# Side-chain changes in an antibody Fv modelled against a Salinigranum TrmB family regulator

Target sequence: MTQLAAPTTQSTTVDPLPSAIDSASAKLVYLYLDTVGPTTITELSAALDMRMLGLYSVLDTLASDGLVDSEGETYFLA

Starting Fv: VH: EVQLVESGGGLVQPGGSLRLSCAASGFTFSNHPMSWVRQAPGKGLEWVSVIGRSGPTYYADSVKGRFTISRHNSKNTLYLQMNSLRAEDTAVYYCARGKSRMSVWGQGTTVTVSS VL: DIVMTQSPSFLSASVGDRVTITCRASQGIRFRLAWYQQKPGKAPKLLIYAAYLLASGVPSRFSGSGSGTEFTLTISSLQPEDFATYYCQQLRVSSPITFGQGTKLEIK

The target was a TrmB family transcriptional regulator from Salinigranum, or possibly one domain of it. The site combined acidic residues (D15, D34, D69, E71) with a largely nonpolar surface formed by V36, G37, P38, F76, L77 and the terminal A78. It also took in the loop residue P18 and the end of a helix around A63 and S64.

All structures and binding outcomes described here were computed, and none was measured. Residues are numbered sequentially along each chain, without an antibody numbering scheme, and binder residues are marked heavy or light. Each trial was built on and compared with the best design so far, called the reference.

## Trial 1: heavy H32→Y

Heavy H32, in CDR-H1, had no steady contact with the target and was changed to tyrosine. Predicted binding was essentially unchanged, so the starting design remained the reference. The tyrosine did not engage the target either, which probably explains the indifference.

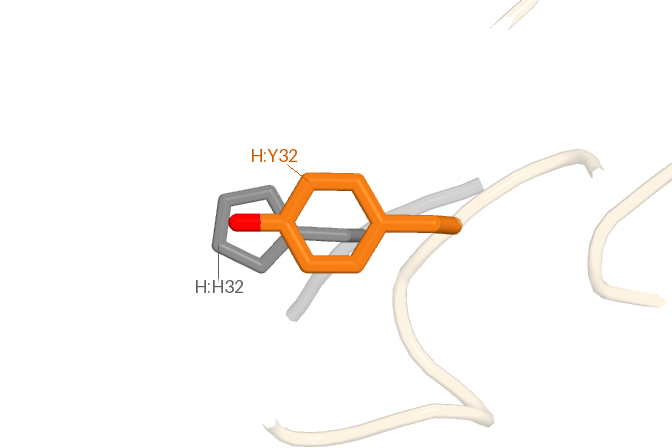
Heavy H32→Y, with no target residue near enough to draw; close-ups show the old side chain in gray, the new one in orange and target residues in blue. In every panel, a dashed line is a polar contact in that particular model; the text follows the consensus of the predictions, so the two can differ.

## Trial 2: light F31→L

Light F31, in CDR-L1, lay against target V36, G37 and P38. With leucine in its place, the Fv was predicted to bind more weakly, and the change was dropped. The variant could not be placed on the target with confidence, so its contacts are unknown. A flat aromatic ring may cover this glycine-proline turn better than a smaller, branched side chain.

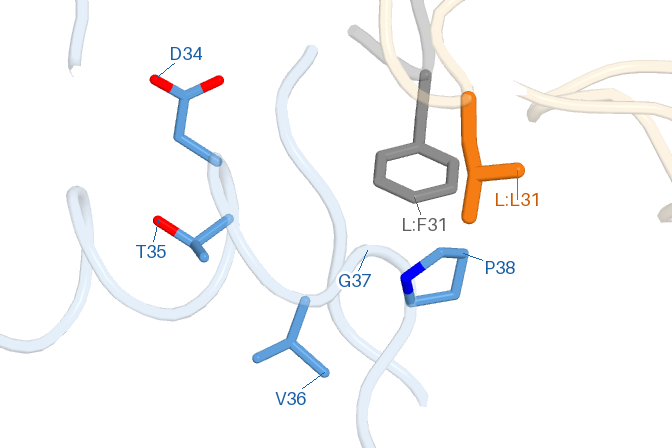
Light F31→L beside target D34, T35, V36, G37 and P38.

## Trial 3: light R30→S

Light R30, in CDR-L1, rested on target D34, formed a salt bridge with it and hydrogen-bonded to the target backbone at T13. The serine variant was expected to be a much stronger binder and became the reference. Light S30 hydrogen-bonded to the side chain and backbone of target D34, while light R32 took up a salt bridge with that aspartate. Removing a long, charged side chain may have relieved crowding in an arginine-rich loop.

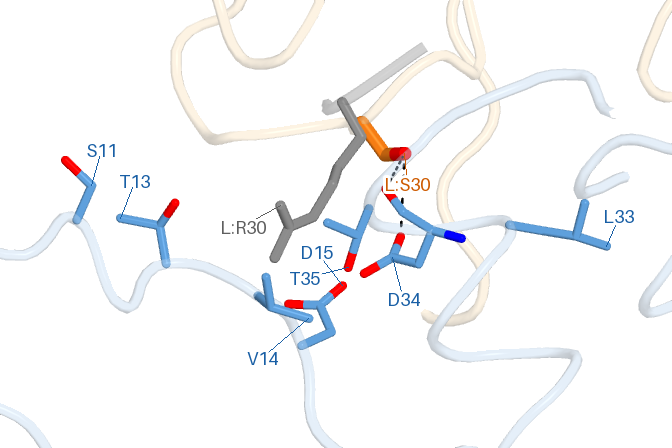
Light R30→S among target residues including T13, D15, L33 and D34.

## Trial 4: heavy P33→Y + heavy K99→R + light L91→F + light V93→Y

Heavy P33 (CDR-H1) had no lasting target contact, and heavy K99 (CDR-H3) hydrogen-bonded to the backbone of target G66. In CDR-L3, light L91 and light V93 rested on target A78 and P18, respectively. The combination was favored by the calculation, and all four changes were carried forward.

Light F91 and light Y93 kept the partners of their predecessors. Heavy Y33 grazed target D65 and G66, heavy R99 only brushed target A78, and light R32 lost its packing against target L77. Larger rings may have covered the nonpolar surface more fully, but no single change could be credited.

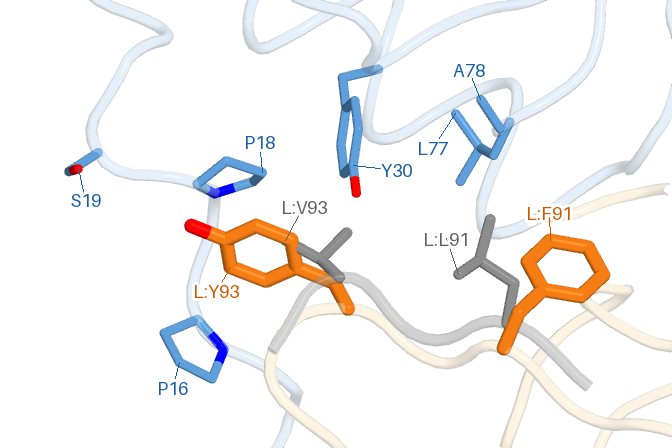
Light V93→Y and light L91→F with target residues including P18, Y30, L77 and A78.

## Trial 5: heavy Y33→F

This change removed the hydroxyl from heavy Y33, which lightly touched target D65 and G66. The predicted effect was negligible, and tyrosine was retained. Heavy F33 settled against target G66, and light R32 regained contact with target L77. The hydroxyl therefore seemed to contribute little.

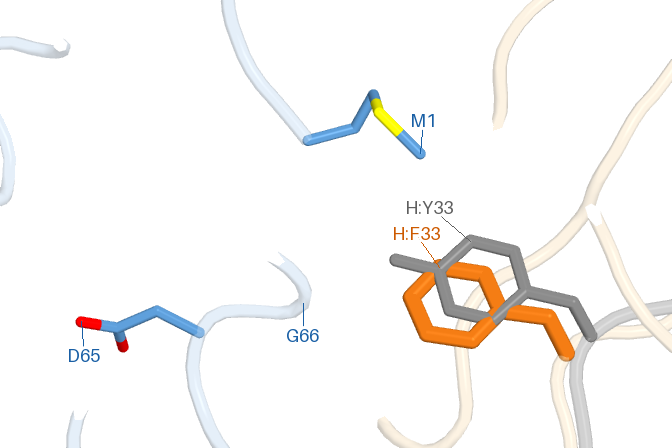
Heavy Y33→F near target D65 and G66.

## Trial 6: light R32→Q

Light R32, in CDR-L1, hydrogen-bonded to target Y30 and paired with target D34. Glutamine here was expected to enhance affinity, and the variant became the reference. Light Q32 packed against target L77 and hydrogen-bonded to the backbone of target A78, while light R92 gained a salt bridge to target D34. A shorter, neutral amide may fit better beside the target's terminal residues, with the aspartate still served by another arginine.

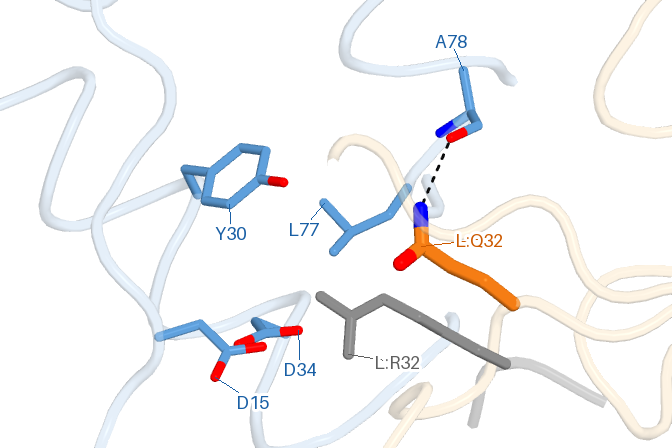
Light R32→Q with target D15, Y30, D34, L77 and A78.

## Trial 7: light S94→G

Light S94, in CDR-L3, made no persistent contact with the target. The glycine variant was predicted to bind more tightly and was adopted. Glycine made no such contact either, so the contacts did not explain the result. Its wider range of backbone angles might have helped the loop position its other residues.

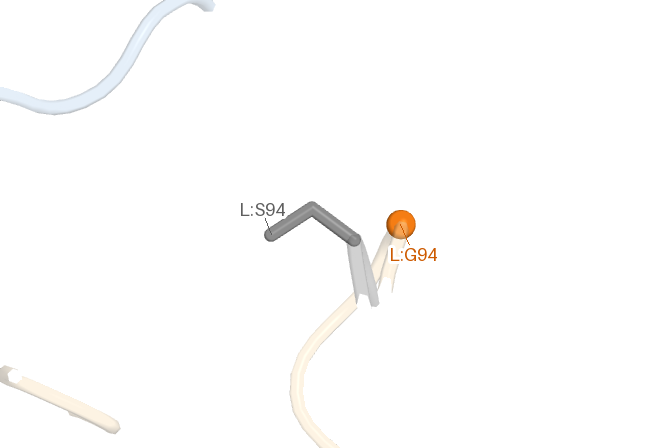
Light S94→G, with no target residue close enough to be drawn.

## Trial 8: heavy S100→M

Heavy S100, in CDR-H3, sat against target A78. Methionine was strongly disfavored by the calculation, and serine stayed. Heavy M100 reached target D69 as well as A78, but heavy Y33 lost its packing on target G66, and heavy R53 lost its hydrogen bond to the backbone of target S64. The longer side chain probably wedged this part of the heavy chain away from the target, at a cost greater than the added contact was worth.

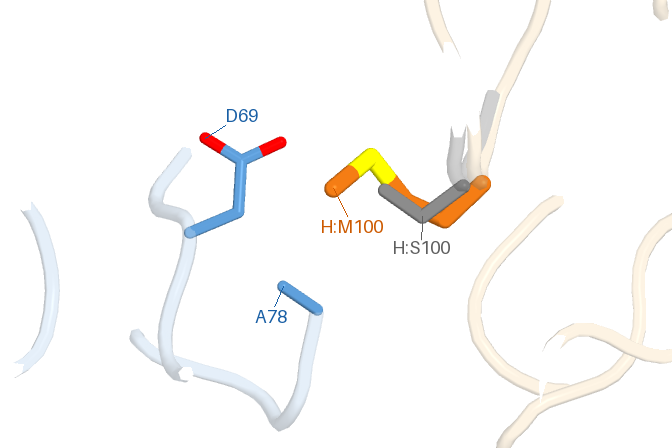
Heavy S100→M with target D69 and A78.

## Trial 9: heavy Y33→F + heavy R53→K + light F31→Y + light R92→Y

In the reference, heavy Y33 lay on target G66, and heavy R53 (CDR-H2) hydrogen-bonded to the target backbone at A63 and S64. Light F31 covered target V36, G37 and P38, while light R92 (CDR-L3) formed salt bridges with target D15 and D34. Together, the changes were expected to reduce affinity, and none was kept.

Heavy F33 and light Y31 preserved the earlier packing, the latter adding a hydrogen bond to the backbone of target V36. Heavy K53, however, scarcely reached target A63, and light Y92 offered only a hydrogen bond to target D15. Loss of the arginine interactions was the likeliest cause, although neither arginine was changed alone.

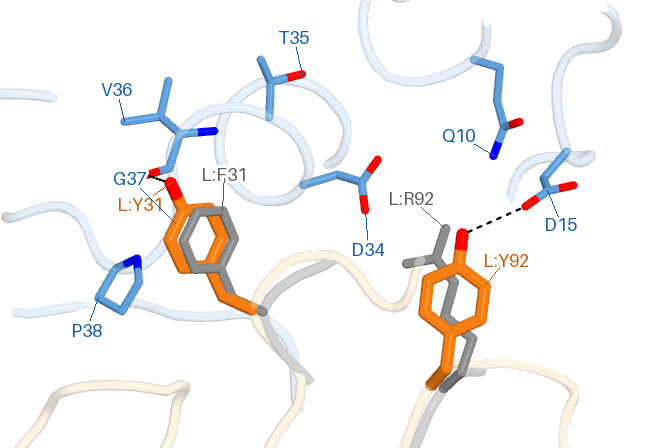
Light F31→Y and light R92→Y with target residues including D15, D34, V36, G37 and P38.

## Trial 10: heavy R99→S

In the current reference, heavy R99 hydrogen-bonded to the backbone of target A78. Changing it to serine had a negative predicted effect, so arginine remained. Heavy S99 had no steady target contact. It presumably lacked the reach, and perhaps the charge, useful beside this acidic surface.

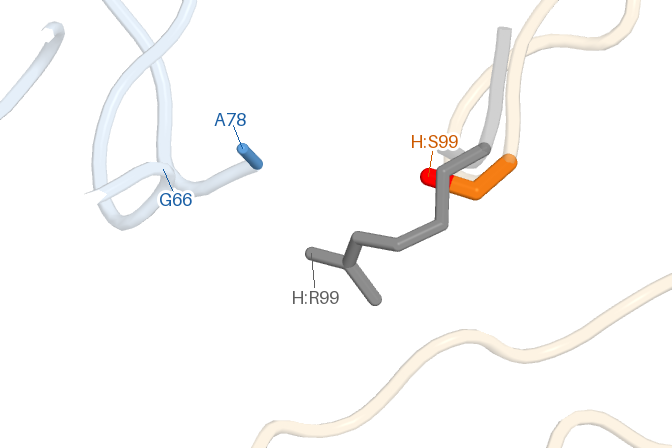
Heavy R99→S near target G66 and A78.

## Trial 11: heavy Y58→K + light Y52→L + light S95→T

Light Y52 (CDR-L2) rested on target P38, whereas heavy Y58 (CDR-H2) and light S95 (CDR-L3) had no stable contacts with the target. The calculation rated the variant about level with the reference, which was retained. Light L52 still packed against target P38, and the other new residues stayed out of contact. An aromatic ring appeared dispensable at light 52.

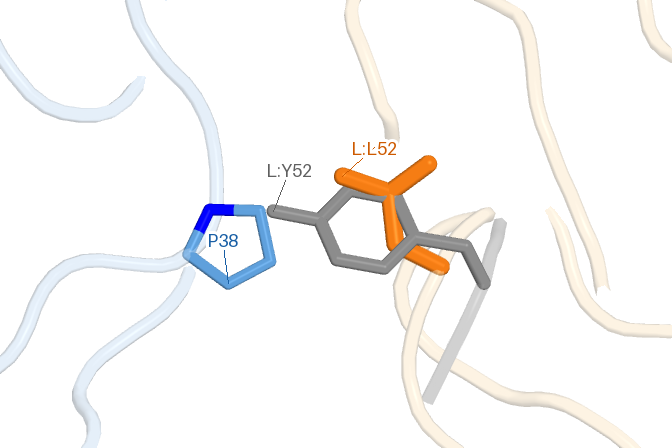
Light Y52→L beside target P38.

## Trial 12: light S30→G

Light S30 lay against target D34 and hydrogen-bonded to its side chain and backbone. Glycine left predicted affinity about the same and was not adopted here. Light G30 made only glancing contact with target D34, while light A50 gained packing on target P38. Since serine's hydrogen bonds proved expendable, the benefit in trial 3 probably came mostly from removing arginine.

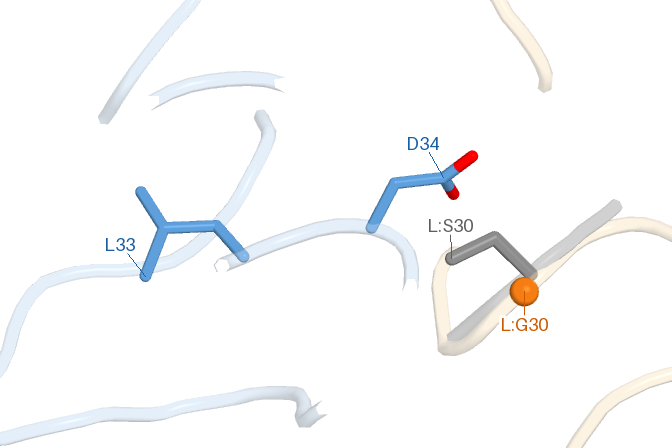
Light S30→G with target L33 and D34.

## Trial 13: heavy P56→N

Heavy P56, in CDR-H2, did not steadily touch the target. The asparagine variant was predicted to bind about as well as the reference, which stood. The new side chain likewise found no partner, consistent with a tolerant position outside the interface.

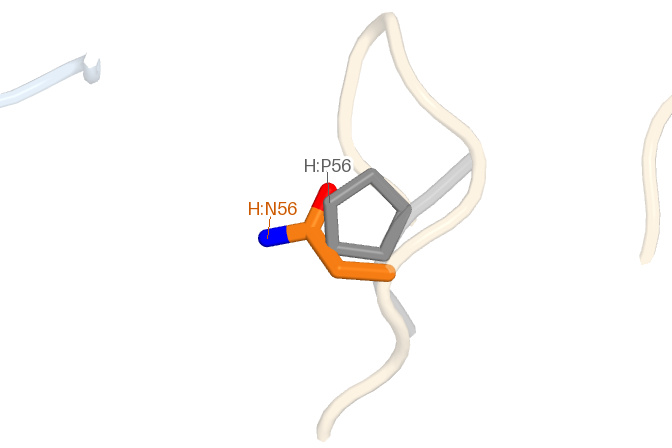
Heavy P56→N, with no target residue within drawing distance.

## Trial 14: heavy P56→N + light S30→G + light Y52→L

These changes were now combined. Heavy P56 was out of contact, light S30 packed against and hydrogen-bonded to target D34, and light Y52 lay on target P38. The variant was expected to be a stronger binder and became the reference.

Heavy N56 remained out of contact, and light G30 and light L52 only skimmed target D34 and P38, respectively. The contacts offered no explanation. Each change had appeared in an earlier neutral trial, so small effects may have added up.

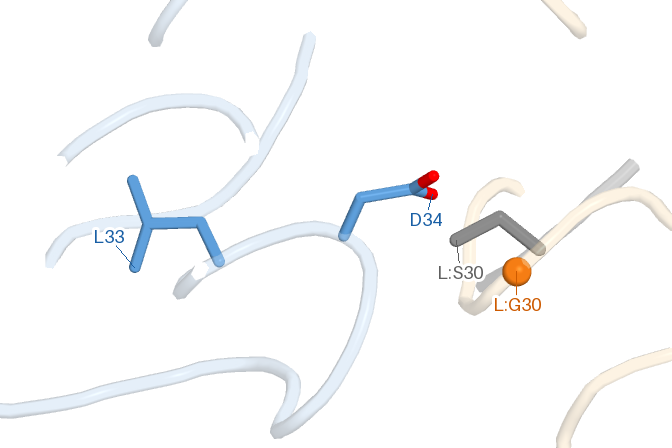
Light S30→G, as made in this combination, with target L33 and D34.

## Trial 15: heavy R99→I

Heavy R99 had only marginal contact with target A78 in this reference. With isoleucine, the Fv was predicted to bind much more weakly, and the change was rejected. Heavy I99 had no steady target contact, but so small a loss hardly explained the outcome. As with serine, the positive charge was removed, which may matter near an acidic target. The branched side chain might also have altered the shape of CDR-H3.

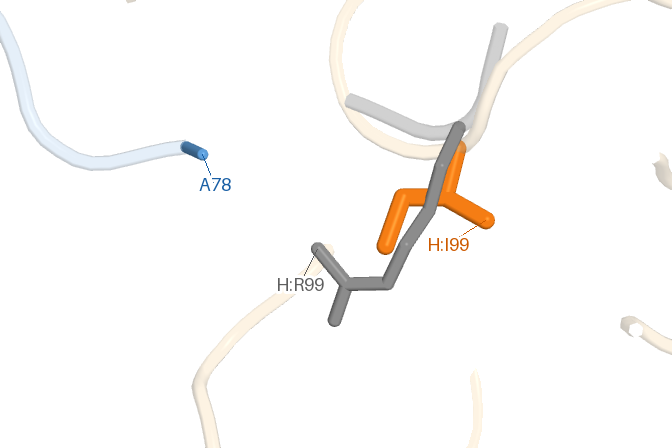
Heavy R99→I near target A78.

## Final design

The design from trial 14 was the best overall. It had a confidently modelled interface and was predicted to bind much more tightly than the starting Fv. It carried heavy P33→Y + P56→N + K99→R and light R30→G + R32→Q + Y52→L + L91→F + V93→Y + S94→G.

Final sequence: VH: EVQLVESGGGLVQPGGSLRLSCAASGFTFSNHYMSWVRQAPGKGLEWVSVIGRSGNTYYADSVKGRFTISRHNSKNTLYLQMNSLRAEDTAVYYCARGRSRMSVWGQGTTVTVSS VL: DIVMTQSPSFLSASVGDRVTITCRASQGIGFQLAWYQQKPGKAPKLLIYAALLLASGVPSRFSGSGSGTEFTLTISSLQPEDFATYYCQQFRYGSPITFGQGTKLEIK

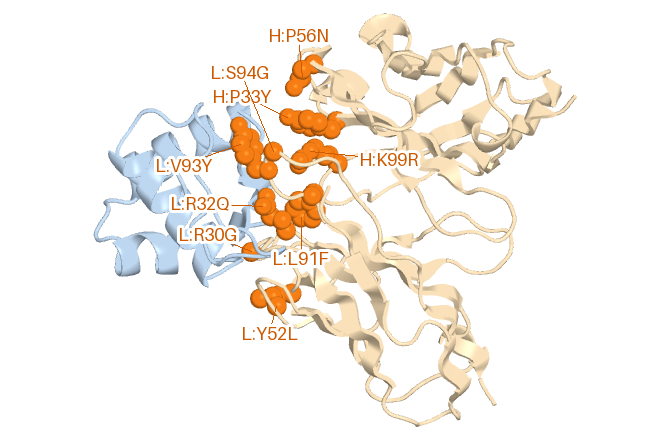
The final complex, with the target in pale blue, the binder in pale orange and side chains that differ from the start as orange spheres.

## What the predictions favor at this site

The predictions favor arginines placed selectively against polar features of the target. Light R92 paired with target D15 and D34, and heavy R53 bonded to the target backbone at A63 and S64. Heavy R101, which was never varied, paired with target D69 and E71 and bonded to the backbone of S70. Arginine was also preferred at heavy 99, despite little direct contact.

On the nonpolar surface, the models favor an aromatic ring at light 31 over target V36, G37 and P38. Light F91 covered target A78, and light Y93 covered target P18 and L67, although their individual contributions were not isolated. The unchanged light Y49, A50 and L53 gathered around target F76.

Elsewhere, the calculation favors small or neutral residues: serine or glycine at light 30, glutamine at light 32, glycine at light 94 and serine at heavy 100. It argues against arginine at light 30 or 32, even where a salt bridge forms, and against leucine at light 31, bulk at heavy 100, and serine or isoleucine at heavy 99.